# Side-chain swaps in a nanobody against an archaeal restriction endonuclease

The target was a restriction endonuclease from an Archaeoglobi archaeon.

Target sequence: MWQKFERFIEEIFSHHGYETIVHHVFFYRARRYEVDVLAVRDERVFAVDCKFYQNHWYRRSKIRGEAKRHSRRCEALSEKLGKRVIPLLVTLIEEDILMEEGCIIISHEKLNDFLLNAEIYLEELGVIF

Starting nanobody, numbered sequentially: QVQLVESGGGLVQAGGSLRLSCAASGSGISPFIMGWYRQAPGKQRELVAAIIGSGAINYADSVKGRFTLSRDNAKNTVYLQMNSLKPEDTAVYYCNVNLSREYWGQGTQVTVSS

This is the structural model for those sequences.
């Protein structure tokens, strides 16, 4: 169930001290957007797109396309809030941590370690300095 | 149904202060995002200040150091303290609140005379 996957991801963020909202809907310049999970702790804001694909022959080009769309979505939210929103695409399928047009792509299995060491990962990915 | 009650606008001389407030009523939950936007005649609506969750506050560059955003979670109310007001701050100020969905106030006029 993909709704259970979204809730599972939200719970990981909450475990790491993030305040969260699921299915955050916003409007920007007459367009409607929706983010699966919006997570904030201190000055760090993640907007999460959750992709529940159960088999690994799902093509990486499709995942990259989703990441590009999410990056644009997060640009709109960042402009609306005046705050940098870090786009994160979380997958069910095991993958290395990747970056596609500013969106971080990560498997759910690596999310806990990613959040525990977020400053290190974000520096390595060129998101923060 | 959620209602936003805005107050605190008005006419003030340059250098003066105003305090805007926006109370969200009719909801059983605290808003995740609260803030203020403004729109001057002939211009697009722009961010003034917003708070995300309990601690991520952002201000437009033009108001930093002069405006202070705060919230009272017990009252589901956000406040904008506007000090050292300038004629350029003249605009309709809109409260923006995210609960189960996004809500906008009807706007309150702030006019700063020279």
């Amino acid at each position: 169930m993909w709704q259970k996957f979204e809730r599972f991801i939200e719970e990981i963020f909450s475990h790491h001290g993030y305040e969260t909202i699921v299915h955050h809907v916003f409007f920007y310049r007459a367009r409607r957007y929706e983010v699966d999970v919006l997570a904030v702790r201190d000055e760090r804001v993640f907007a999460v797109d959750c992709k529940f694909y159960q088999n690994h022959w799902y093509r990486r080009s499709k995942i990259r396309g989703e990441a590009k769309r999410h990056s644009r979505r997060c640009e709109a939210l960042s402009e609306k809030l005046g705050k940098r929103v870090i786009p994160l695409l979380v997958t069910l399928i095991e993958e290395d941590i990747l970056m596609e047009e500013g969106c971080i792509i990560i498997s759910h299995e690596k999310l806990n370690d990613f959040l525990l060491n977020a400053e290190i990962y974000l520096e390595e990915l060129g998101v923060i300095f | 149904q959620v209602q936003l009650v805005e107050s605190g606008g008005g006419l003030v001389q340059a250098g003066g202060s105003l305090r805007l407030s926006c109370a969200a009523s009719g909801s059983g939950i605290s808003p995740f995002i609260m803030g203020w936007y403004r729109q001057a005649p002939g211009k697009q609506r722009e961010l003034v200040a917003a708070i995300i969750g309990s601690g991520a506050i952002n201000y437009a560059d033009s108001v930093k150091g002069r405006f202070t955003l705060s919230r009272d979670n017990a009252k589901n109310t956000v406040y904008l303290q506007m000090n050292s007001l300038k004629p350029e701050d003249t605009a309709v100020y809109y409260c923006n609140v995210n609960l189960s969905r996004e809500y906008w106030g009807q706007g309150t006029q702030v006019t700063v005379s020279s």

All structures, and all effects on binding, were computed rather than measured.

## Isoleucine 33 to threonine, serine 54 to aspartate

The binder's Ile33 (CDR1) lay against target His24 and Leu81, and its Ser54 (CDR2) hydrogen-bonded to target Glu19. The double mutant's predicted affinity came out behind the starting design, which remained the incumbent. No reliable pose emerged; a smaller nonpolar surface or an acid beside Glu19 may have been responsible.

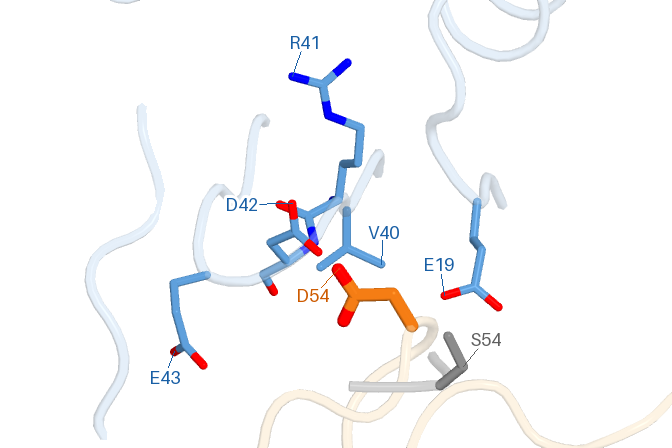
Serine 54 to aspartate, overlaid on the earlier pose near target Glu19 and Asp42 (old side chain gray, new orange, target blue). Only one of the repeated predictions is pictured each time, with dashes for its possible hydrogen bonds; a bond that most other predictions lack is treated as absent in the text.

## Serine 100 to aspartate

Binder Ser100 (CDR3) had no persistent contact with the target. Against the incumbent, the swap was predicted to give a better binder, and it was kept. Aspartate found no lasting partner either, so contacts did not explain the gain.

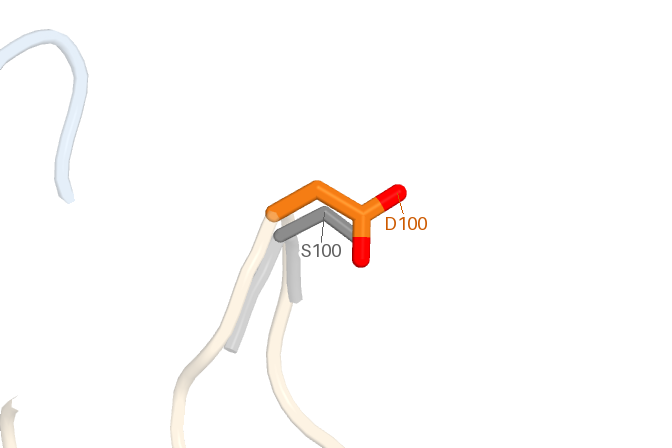
Serine 100 to aspartate, with no target residue near enough to draw.

## Glycine 55 to threonine

Binder Gly55 (CDR2) only grazed target Glu19 and Asp42. Modelled in complex, the mutant appeared to bind more strongly and became the incumbent. Thr55 rested against Asp42 and hydrogen-bonded to its backbone, while binder Ala56 and Ile57 gained backbone bonds to target Asp42 and Lys83, respectively. Replacing flexible glycine probably helped seat the loop.

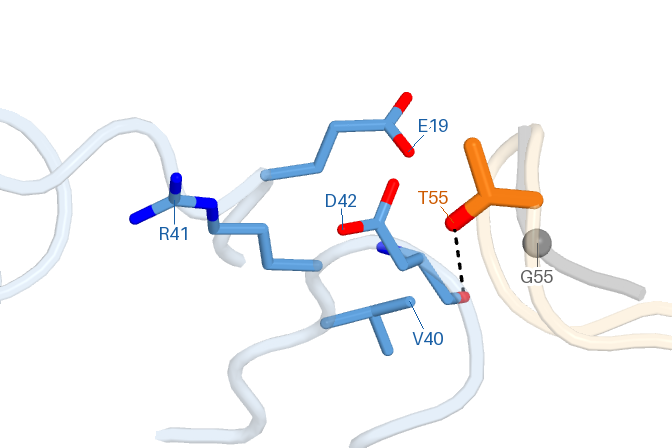
Glycine 55 to threonine, near target Glu19 and Asp42.

## Isoleucine 52 to arginine, isoleucine 57 to glycine

In CDR2, Ile52 sat among target Val40, Val45, Leu81 and Lys83, and the Ile57 backbone bonded to that lysine. Benchmarked against the incumbent, the mutant ranked far lower for predicted binding and was dropped. Its pose was uncertain. A charge in a largely nonpolar patch, a loosened backbone, or both could have been the cause.

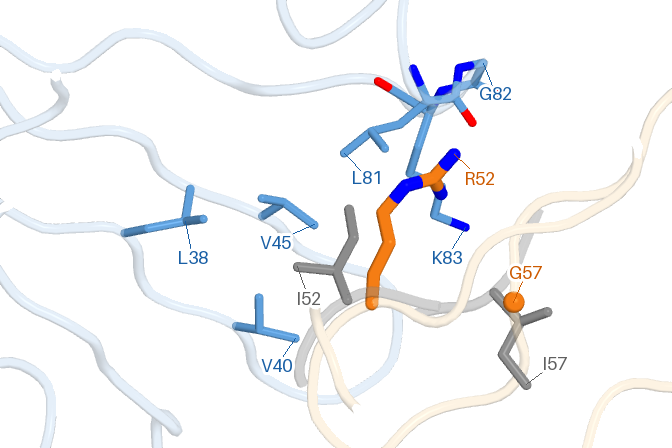
Isoleucine 52 to arginine and isoleucine 57 to glycine, overlaid on the earlier pose near target Val40, Leu81 and Lys83.

## Isoleucine 57 to threonine, asparagine 98 to aspartate

Binder Ile57 bonded through its backbone to target Lys83, and Asn98 (CDR3) touched target Phe26. The mutant was predicted to outbind the incumbent by a wide margin, and both swaps were kept. Asp98 contacted target Phe26 and Phe27, hydrogen-bonded to the Phe27 backbone and took over the salt bridge to target Lys80 from binder Glu102. Thr57 added a backbone bond to target Glu43. The new charge pair was a plausible cause, although this mutant alone could not separate the swaps.

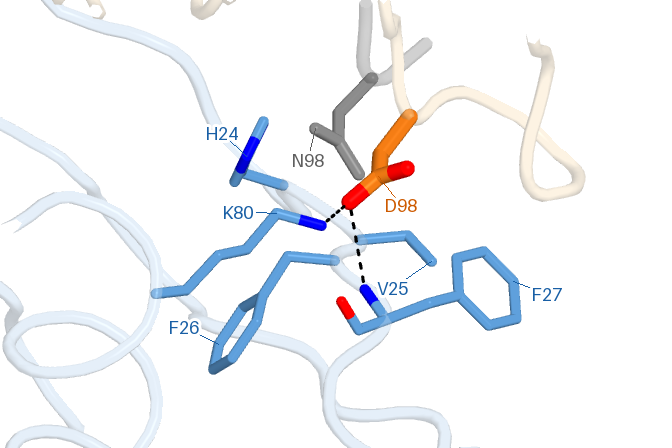
Asparagine 98 to aspartate, near target Phe26, Phe27 and Lys80.

## Threonine 55 to tyrosine, aspartate 98 to isoleucine, leucine 99 to tyrosine

Binder Thr55 held target Asp42, Asp98 engaged target Phe26, Phe27 and Lys80, and Leu99 brushed target Val25 and Phe27. The computed call was far worse, and the incumbent stood. Both tyrosines made only glancing contact, while Ile98 lay against target His24. Polar bonds lost from both loops probably contributed.

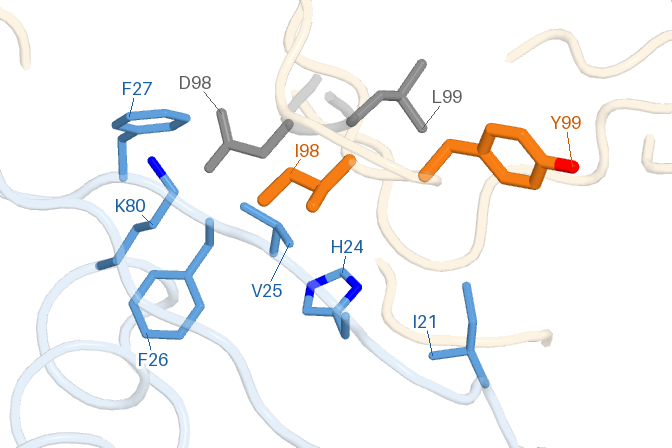
Aspartate 98 to isoleucine and leucine 99 to tyrosine, near target His24, Phe27 and Lys80.

## Threonine 55 to glycine, aspartate 98 to asparagine

These swaps restored the starting residues where binder Thr55 bonded to target Asp42, and Asp98 to target Phe27 and Lys80. Predicted affinity came out far behind the incumbent, and neither was kept. The mutant could not be placed reliably, but the result suggested that at least one site mattered.

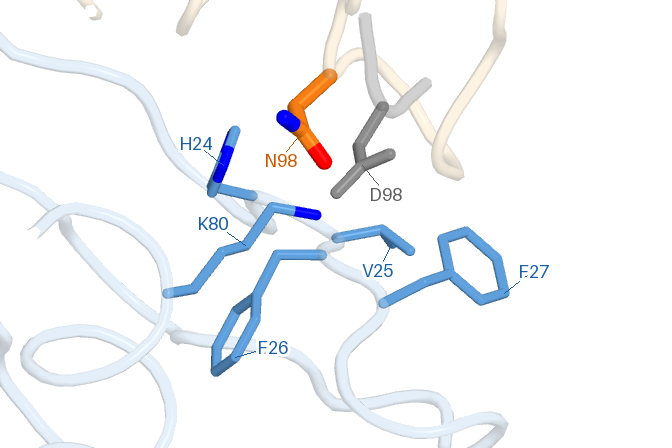
Aspartate 98 to asparagine, overlaid on the earlier pose near target Phe27 and Lys80.

## Threonine 57 to isoleucine

Binder Thr57 used its backbone to bond to target Glu43 and Lys83. The reversal was predicted to leave binding about unchanged, so the incumbent kept threonine. Isoleucine made the same bonds, and its equal performance pointed to Asp98 as the source of the earlier large gain.

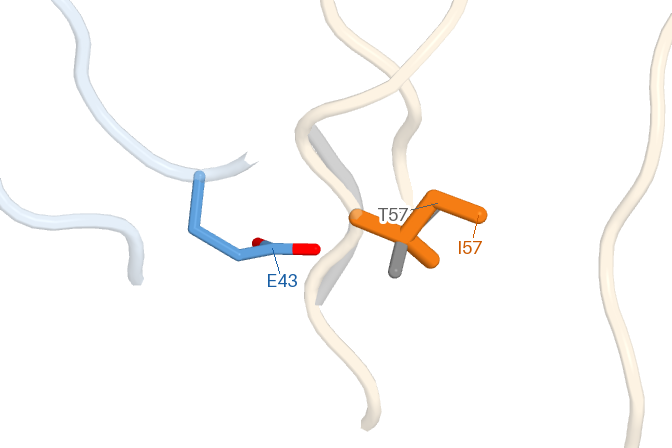
Threonine 57 to isoleucine, near target Glu43.

## Isoleucine 52 to threonine

Binder Ile52 nestled against target Val40, Leu81 and Lys83. The modelled mutant seemed a far weaker binder and was discarded. Thr52 reached only Val40, and binder Thr55 lost its hold on target Asp42. The smaller, more polar side chain apparently underfilled a patch that supported the loop.

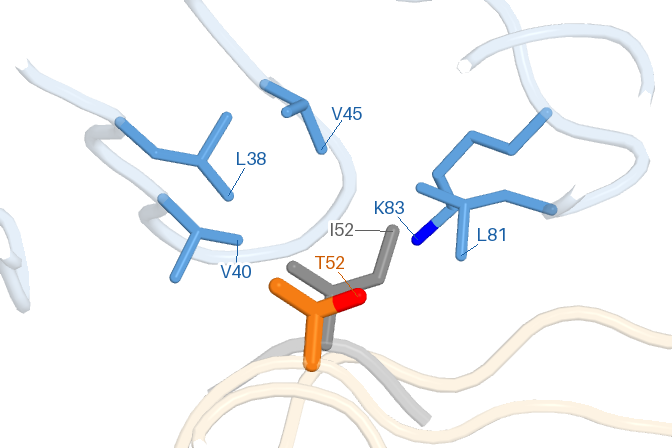
Isoleucine 52 to threonine, near target Val40, Val45, Leu81 and Lys83.

## Serine 54 to proline, threonine 55 to glutamate

Binder Ser54 bonded to target Glu19 through both backbone and side chain, and Thr55 bonded to target Asp42. Compared with the incumbent, the mutant ranked far lower for computed binding and was set aside. Proline, which cannot donate hydrogen bonds, merely touched Glu19, while Glu55 brought a like charge near Asp42. Either could have been costly.

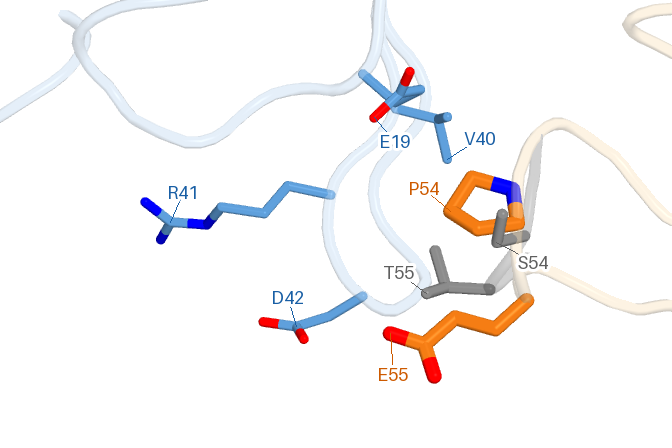
Serine 54 to proline and threonine 55 to glutamate, near target Glu19 and Asp42.

## Serine 54 to threonine

Binder Ser54, the hydrogen-bond partner of target Glu19, was next swapped alone. The mutant was predicted to roughly match the incumbent and was not adopted. Threonine preserved the bonding and added packing against Glu19, suggesting that its extra methyl was tolerated but offered little.

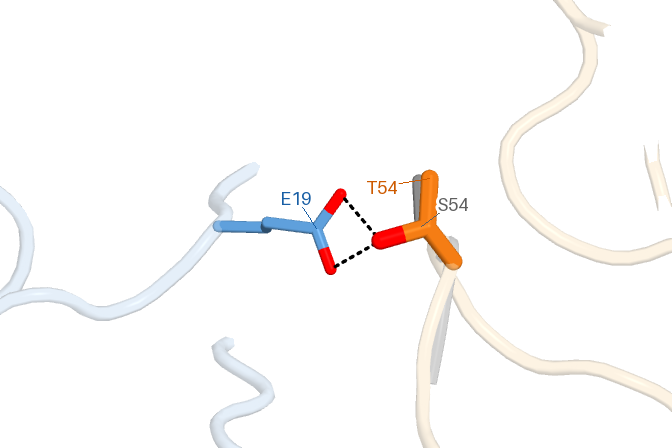
Serine 54 to threonine, near target Glu19.

## Alanine 56 to serine

Binder Ala56 (CDR2) bonded backbone to backbone with target Asp42 and touched target Glu43. The computed call was no clear difference, and alanine stayed. Serine hydrogen-bonded to target Lys83 and the Asp42 backbone, but binder Thr55 lost Asp42 and Ile52 lost Lys83. Gains and losses may have cancelled.

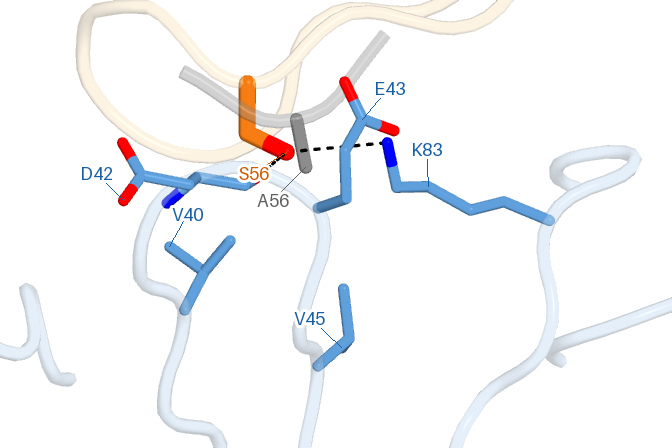
Alanine 56 to serine, near target Asp42, Glu43 and Lys83.

## Serine 30 to asparagine, threonine 57 to isoleucine, asparagine 58 to serine

Binder Ser30 (CDR1) had no stable partner, and Thr57 bonded to target Glu43 and Lys83. Asn58 (CDR2) bonded to the backbones of target Leu81 and Gly82. The mutant's predicted affinity came out ahead, and all three swaps were carried forward. Asn30 reached target Ile21, while Ser58 kept the Leu81 bond and lay against Gly82 and Lys83. Because the swap at 57 had been neutral alone, the gain probably came from position 30, 58 or both.

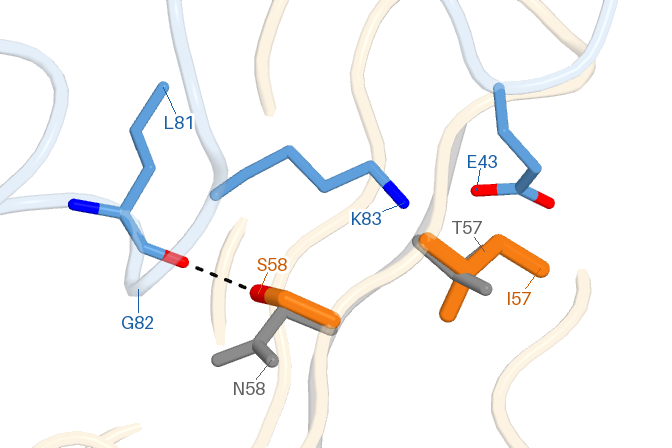
Asparagine 58 to serine and threonine 57 to isoleucine, near target Glu43, Leu81, Gly82 and Lys83.

## Alanine 56 to serine, aspartate 98 to asparagine

Binder Ala56 contacted target Asp42 and Glu43, and Asp98 linked target Phe27 and Lys80. Against the incumbent, the pair was predicted to give a poorer binder and was dropped. Ser56 again bonded to target Asp42 and Lys83, while Asn98 turned to target His24 and Val25. With serine previously neutral, the loss of Asp98 was the likelier cause.

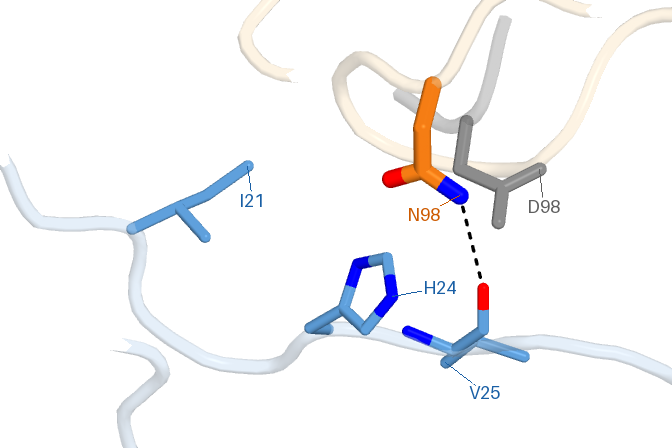
Aspartate 98 to asparagine, with the old binder overlaid on the new pose near target Ile21, His24 and Val25.

## Serine 58 to glutamine

Binder Ser58 bonded to the backbone of target Leu81. Modelled with the target, the mutant looked like a weaker binder, so serine stayed. Glutamine bonded to the backbone of target Gly82 instead. It may have been too long for the Leu81 bond that serine and asparagine both made.

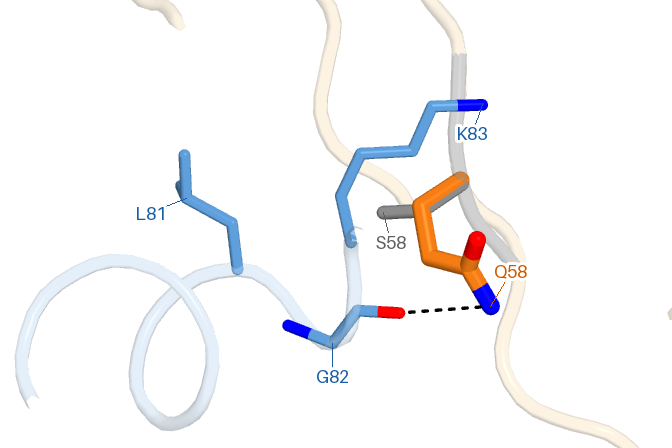
Serine 58 to glutamine, near target Leu81, Gly82 and Lys83.

## Aspartate 98 to asparagine

Binder Asp98, which contacted target Phe26, Phe27 and Lys80, was now swapped alone. The mutant ranked below the incumbent for predicted binding and was not kept. Asn98 touched only target His24, and the Lys80 salt bridge returned to binder Glu102. Since the two side chains are similar in shape, charge probably made the difference.

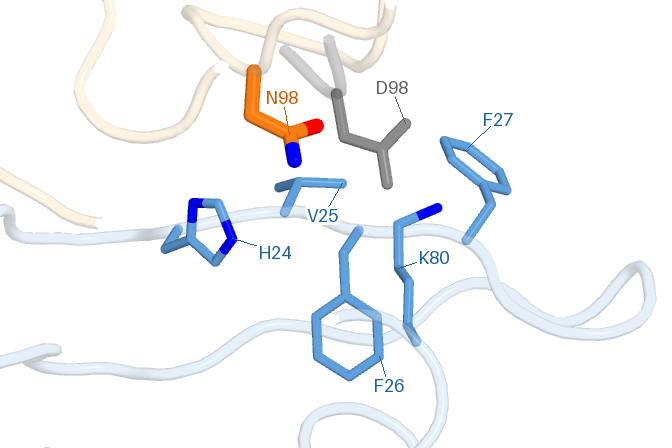
Aspartate 98 to asparagine, near target His24, Phe27 and Lys80.

## Isoleucine 57 to leucine, arginine 101 to phenylalanine

The binder's Ile57 backbone bonded to target Glu43 and Lys83, and Arg101 (CDR3) skimmed target Phe27. The mutant was predicted to fall far short of the incumbent and was discarded. Phe101 met target Lys80, Leu57 lost the Glu43 bond, and CDR1 lost contacts with target Ile21 and Leu38. The binder may have shifted, but neither swap could be singled out.

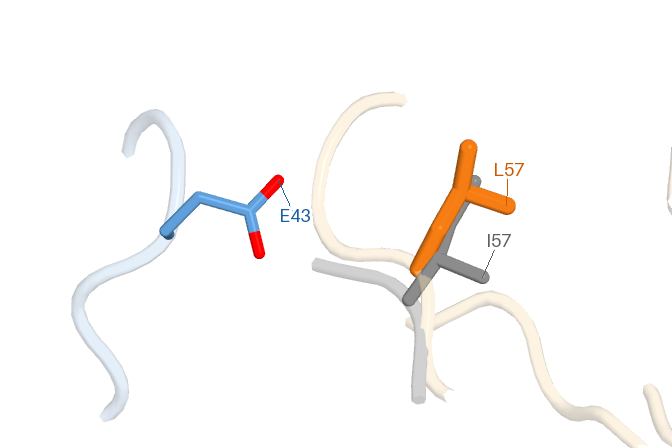
Isoleucine 57 to leucine, near target Glu43.

## Serine 58 to tyrosine, aspartate 98 to serine

Binder Ser58 bonded to target Leu81, and Asp98 to target Phe27 and Lys80. The computed call was far worse, and the incumbent stood. Tyr58 lay against target Leu81 and Gly82, and Ser98 against target Phe26. Neither retained its predecessor's polar bonds, which probably explained the drop.

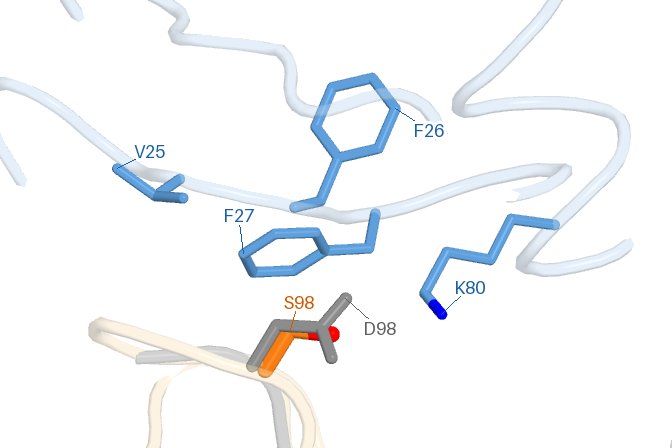
Aspartate 98 to serine, near target Phe26, Phe27 and Lys80.

## The final design and the target's preferences

The best design was predicted to bind far better than the start. It carried serine 30 to asparagine, glycine 55 to threonine, asparagine 58 to serine, asparagine 98 to aspartate and serine 100 to aspartate.

Final sequence: QVQLVESGGGLVQAGGSLRLSCAASGSGINPFIMGWYRQAPGKQRELVAAIIGSTAISYADSVKGRFTLSRDNAKNTVYLQMNSLKPEDTAVYYCNVDLDREYWGQGTQVTVSS

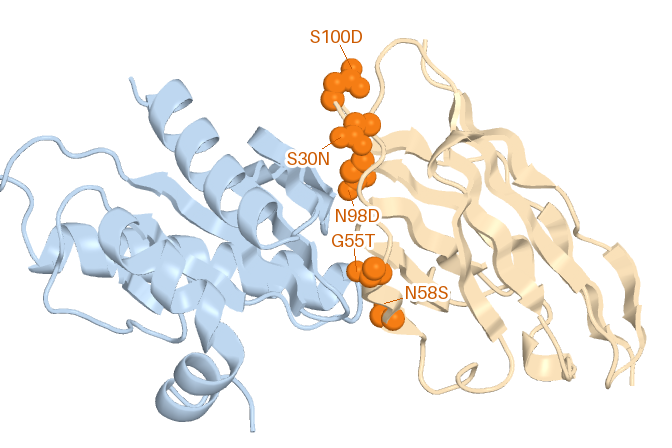
The final complex, with the target pale blue, the binder pale orange and changed side chains as orange spheres.

The predictions favored a nonpolar center edged by short polar side chains. Binder Phe32, Ile33 and Ile52 covered the target surface around Ile21, Leu38, Val40 and Leu81. Of these, only position 52 was tested alone, and it preferred isoleucine to the more polar threonine. Elsewhere in CDR2, the models favored serine or threonine at 54 for target Glu19, threonine at 55 for the target Asp42 backbone, and a short hydrogen-bonding residue at 58 for the target Leu81 backbone. Position 56 accepted alanine or serine, and 57 isoleucine or threonine. In CDR3, aspartate was favored at 98, between target Phe27 and Lys80, and at 100 for no evident structural reason.

The predictions argued against shrinking Ile52, neutralizing Asp98 or placing a long side chain at 58. Acids at 54 or 55, proline at 54 and new aromatics in CDR2 or CDR3 also fared poorly, although each was tested only alongside other swaps.